The binder covers a patch of helices and loops on bacterial glucose 1-dehydrogenase, where prolines and other nonpolar side chains lie among charged residues.

Target sequence: MILDQFRLDDQVAIVTGAGKGIGRATAVALAEAGADVVVAARTEADIEEVAAEIAGMGRRSLAVPTDVMDDDALDHLVDAAVAEMGHLDLLVNNAGGTPPRAAVDTSRRFMEKALSFNAISPFLLSVRAARAMVDTSGSGAIVNISSRSSQQIVPGFTAYGAAKLALNKITVSLAAEWAPRVRVNALSVGAVATDALEVVMLDEGMRRTLEEGTPMGRAGQPTDIAAAALYLLSPAAGWVTGKVLEVDGGNETPAISLPVAPLEPSAPEPAPEA

Starting minibinder, 68 residues: GLLTDKEIEELIAIYDRLTKEGEYREAIRTFSALSNEQVEQVVEKDDPDAAFTLGVILILKNNPSYHR

Every interface described here is a computed model, and every effect on binding is predicted from such models rather than measured. Each mutation is made in the binder and compared with the running best, initially the starting design.

The first trial, p.Ile59Phe, changes a helix 4 residue that rests against target Pro100, Leu258 and Pro259. The ranking is about the same, so isoleucine stays. The ring keeps those partners and adds target Arg101, but binder Phe52, Val56 and Leu60 each lose some packing, which may offset the gain.

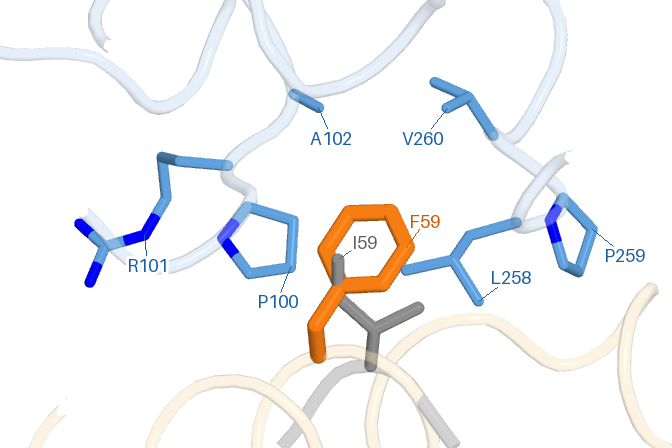
The p.Ile59Phe site near target Pro100, Arg101, Leu258 and Pro259, with the old side chain gray, the new one orange and target residues blue. Throughout, dashed lines are the polar contacts of just the one model drawn; the text goes by what most predictions agree on, which may be fewer bonds.

In the same helix, p.Thr53His replaces a threonine that touches target Ala196 and hydrogen-bonds to its backbone. This is expected to hurt and is dropped. Histidine cannot be placed with confidence, so a poor fit of its larger ring is only a guess.

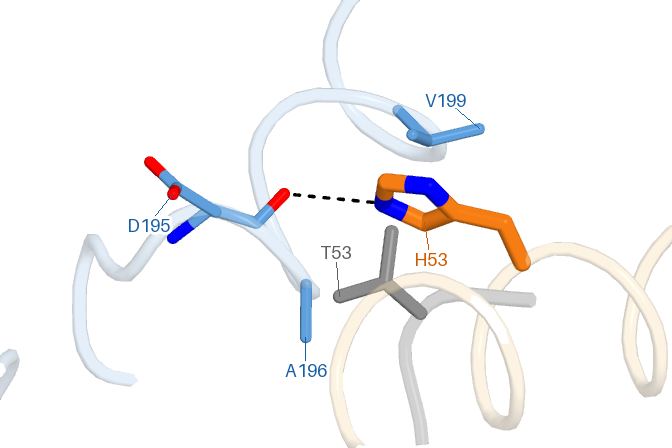
The p.Thr53His site with target Asp195, Ala196 and Val199.

Binder Thr19, in helix 1, lies against target Asp195. With p.Thr19Val the design ranks about level, and the running best stands. The similarly shaped valine makes the same contact, suggesting that the hydroxyl adds little.

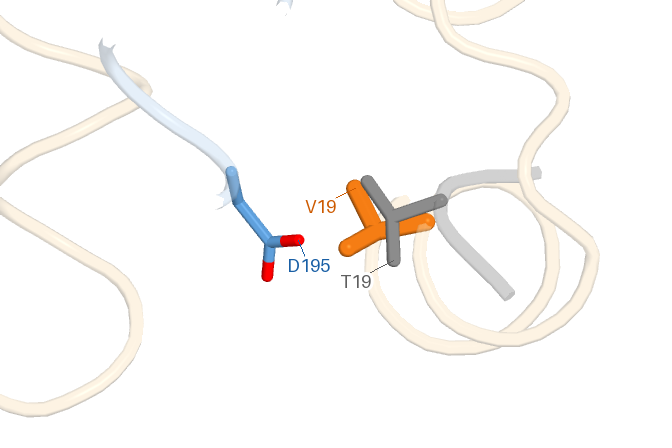
Mutation p.Thr19Val beside target Asp195.

Next, p.Phe52Tyr adds a hydroxyl to a helix 4 ring that meets target Gly97, Thr98, Phe157, Tyr160 and Ala196. The predicted effect is neutral, and the mutation is not kept. Tyrosine retains all these partners except Thr98, so the two rings appear roughly interchangeable.

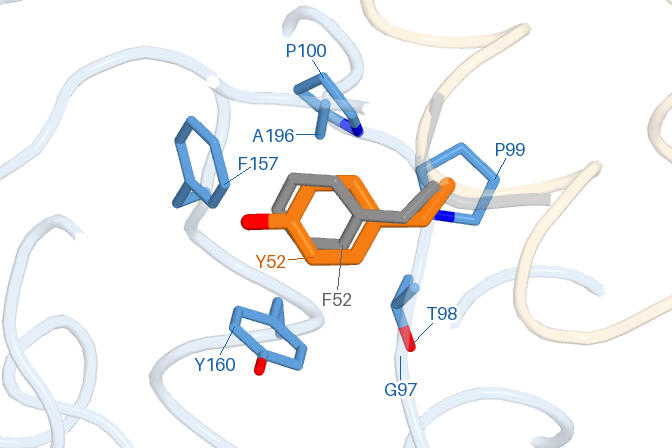
Mutation p.Phe52Tyr among target Gly97, Thr98, Phe157, Tyr160 and Ala196.

At the binder's C terminus, p.Arg68Pro replaces a loop residue with no consistent target partner. The variant ranks far higher and becomes the running best. Proline settles against target Leu202, and binder His67 gains a backbone hydrogen bond to target Asp203. Because proline restricts the backbone, it may steady the tail while offering leucine a nonpolar surface.

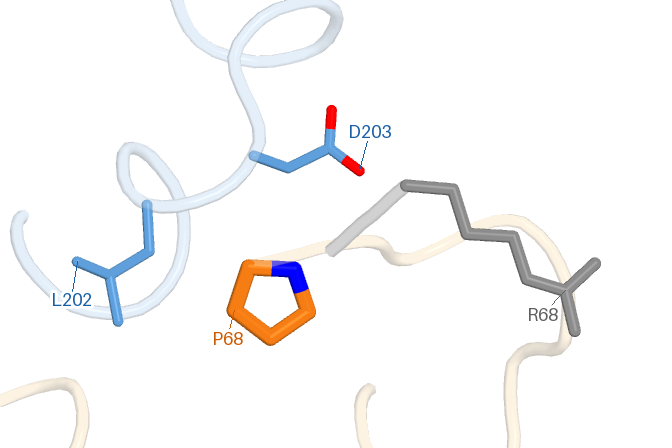
Mutation p.Arg68Pro near target Leu202 and Asp203, with the old binder overlaid on the new pose.

Back in helix 4, p.Ala51Leu enlarges a side chain that touches target Pro99. It is expected to hurt badly, so alanine remains. Leucine still meets Pro99, but binder Asp49 now sits near the like-charged target Asp46, and the running best's hydrogen bond from binder Tyr15 to target Asp195 is lost. The extra bulk probably shifts the binder.

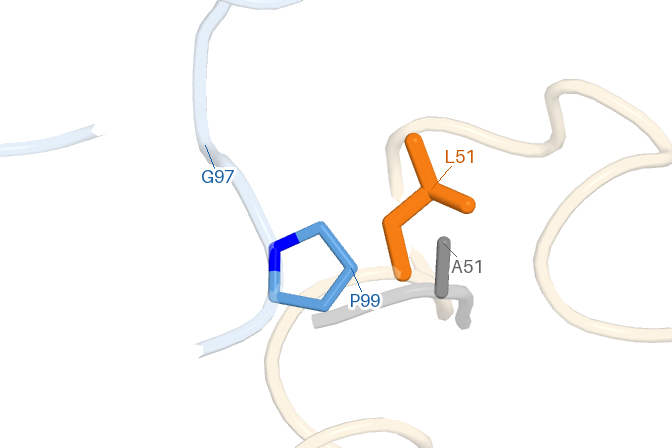
The p.Ala51Leu site with target Gly97 and Pro99.

Binder Glu40, in helix 3, forms a salt bridge with target Arg101, and p.Glu40Leu removes its charge. The ranking hardly moves, and glutamate is retained. Leucine only grazes the arginine, so the bridge seems to contribute little, as is common for ion pairs exposed to water.

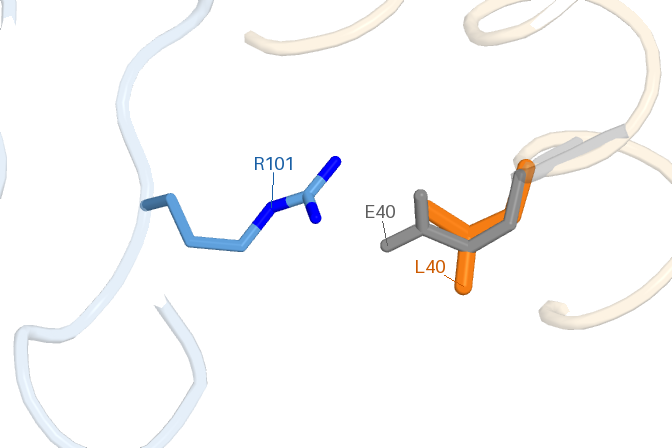
Mutation p.Glu40Leu beside target Arg101.

The mutation p.Asp49Ser shortens a helix 4 residue lying against target Lys20. It is expected to make little difference and is set aside. Serine scarcely reaches the lysine, which suggests that this contact is dispensable.

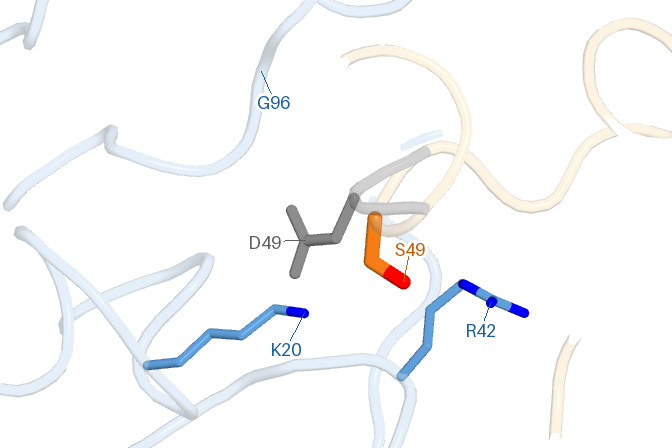
The p.Asp49Ser site with target Lys20, Arg42 and Gly96.

With p.Val56Tyr, an aromatic ring replaces a helix 4 valine nestled against target Pro100 and Leu258. This design ranks far lower and is discarded. Tyrosine keeps Leu258 but leaves Pro100 for target Val199, Val200 and Met206, while binder Tyr15 and Thr53 lose their hydrogen bonds to the target. The ring apparently fits only at the expense of other interactions.

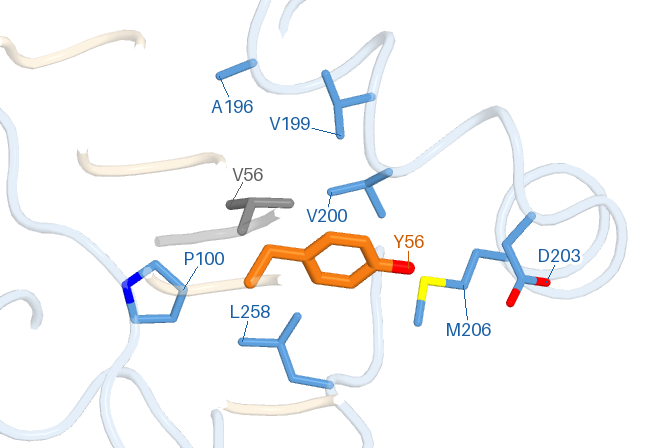
Mutation p.Val56Tyr among target Pro100, Val199, Val200, Met206 and Leu258.

In the running best, binder Thr53 touches target Asp195 and Ala196 and still bonds to the latter's backbone. Adding a charge through p.Thr53Glu is expected to hurt, so threonine stays. Glutamate gains a salt bridge with target Lys20, but gives up the backbone bond and approaches the negative Asp195. Together with the histidine result, this suggests a site suited to a small hydrogen-bond donor.

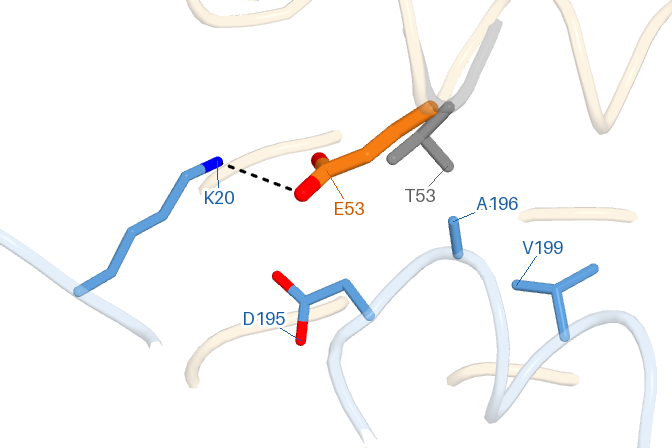
The p.Thr53Glu site with target Lys20, Asp195 and Ala196.

The mutation p.Phe52Thr removes the helix 4 ring, which now contacts target Thr98, Pro100, Phe157 and Ala196. The result ranks higher and is carried forward. Threonine hydrogen-bonds to the Thr98 backbone, and binder Glu44 gains a backbone hydrogen bond to target Lys113, although binder Tyr15 loses its bond to target Asp195. A small polar partner may suit this target loop better than either aromatic ring.

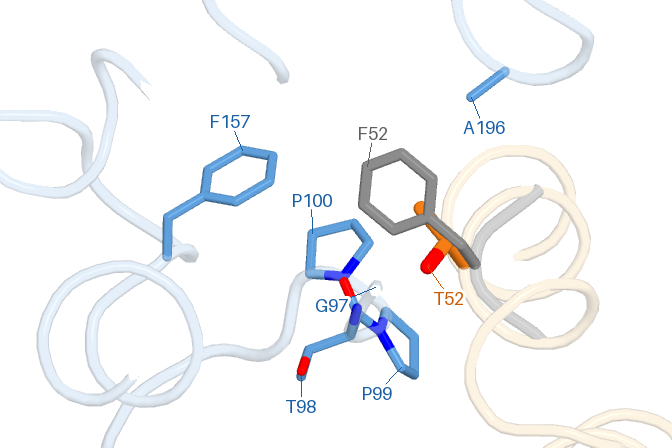
Mutation p.Phe52Thr among target Thr98, Pro100, Phe157 and Ala196.

In helix 1, the binder's own Lys20 forms salt bridges with target Asp46 and Glu49. Changing it by p.Lys20Tyr ranks lower, leaving the running best as it is. Tyrosine finds no lasting partner, and the likely cost is the loss of a positive charge facing this acidic patch.

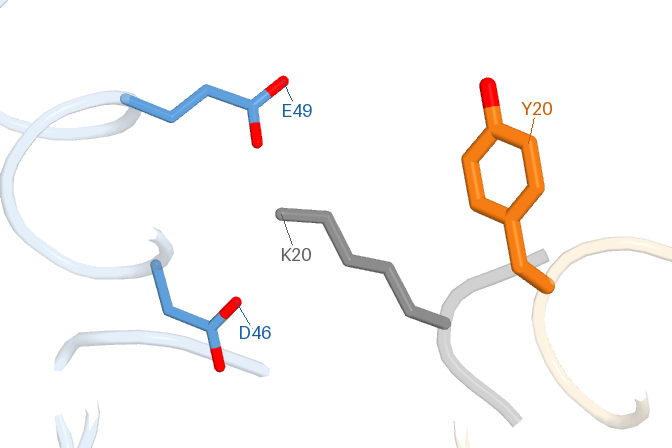
The p.Lys20Tyr site with target Asp46 and Glu49.

In helix 3, p.Val43Ile adds one carbon to a residue resting on target Pro99. It is expected to help and joins the running best. Yet isoleucine only brushes Pro99, and the backbone bond between binder Glu44 and target Lys113 disappears. The contacts do not explain this gain.

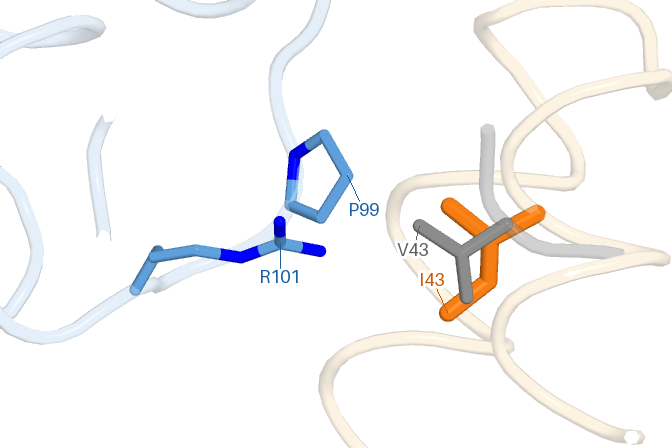
Mutation p.Val43Ile near target Pro99 and Arg101.

Binder Ile28, in helix 2, sits against target Val199, and p.Ile28Tyr makes it aromatic. The design ranks higher, so tyrosine is kept. The ring makes only glancing contact with target Val199 and Leu202, and some packing is lost elsewhere, but binder Tyr15 regains its hydrogen bond to target Asp195. The benefit may therefore be indirect.

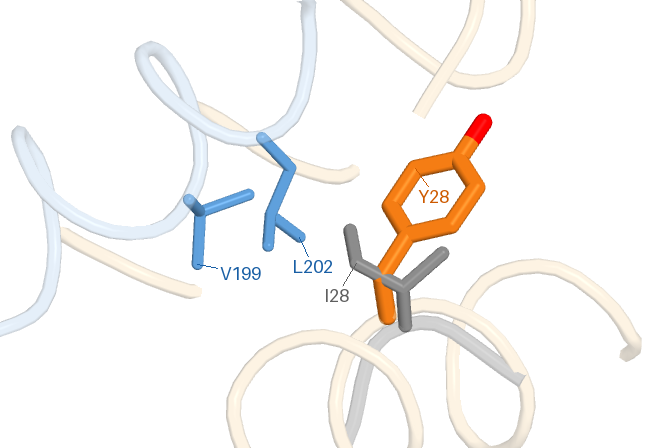
The p.Ile28Tyr site with target Val199 and Leu202.

The mutation p.Leu60Phe enlarges a helix 4 residue that now contacts target Val200 and Met206. It is expected to hurt and is not adopted. Phenylalanine keeps both partners and also reaches target Leu258 and Pro259, but binder Val56 and Ile59 lose touch with Leu258, as does binder Tyr24 with target Val199. The ring may be crowding out its neighbours.

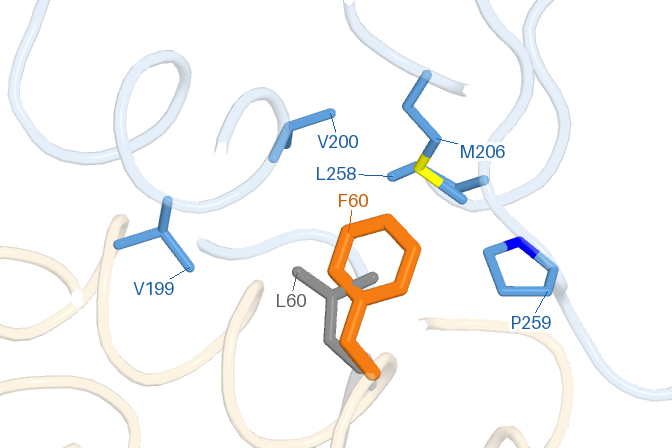
Mutation p.Leu60Phe among target Val200, Met206, Leu258 and Pro259.

The best design overall carries p.Ile28Tyr, p.Val43Ile, p.Phe52Thr and p.Arg68Pro. It ranks far higher than the start, and its interface is predicted with confidence.

Final sequence: GLLTDKEIEELIAIYDRLTKEGEYREAYRTFSALSNEQVEQVIEKDDPDAATTLGVILILKNNPSYHP

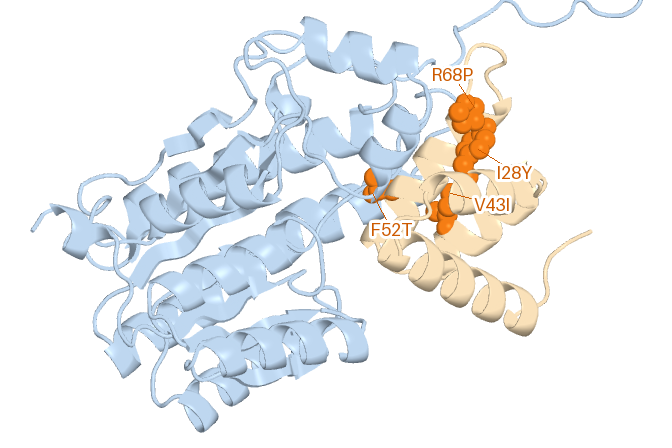
The whole final complex, with the target pale blue, the binder pale orange and side chains that differ from the start as orange spheres.

For this target, the predictions favor a binder whose helix 4 fits closely with modest side chains. That means alanine at position 51 against target Pro99, threonines at 52 and 53 bonding to the backbone of target Thr98 and Ala196, and aliphatic residues at 56 and 60 on the nonpolar surface. Beyond that helix, they favor proline at 68 against target Leu202 and a positive charge at 20 facing target Glu49. Binder Tyr28 and Ile43 are also preferred, for less clear reasons, while Tyr15 and Tyr24 hydrogen-bond to target Asp195 but are untested.

Binder positions 19, 40, 49 and 59 tolerate the substitutions tried. The changes to avoid, according to the predictions, are extra bulk at 51, 56 or 60, a larger or acidic residue at 53, and loss of the charge at 20. A side chain that reaches more of the target can still rank lower when its neighbours lose their contacts.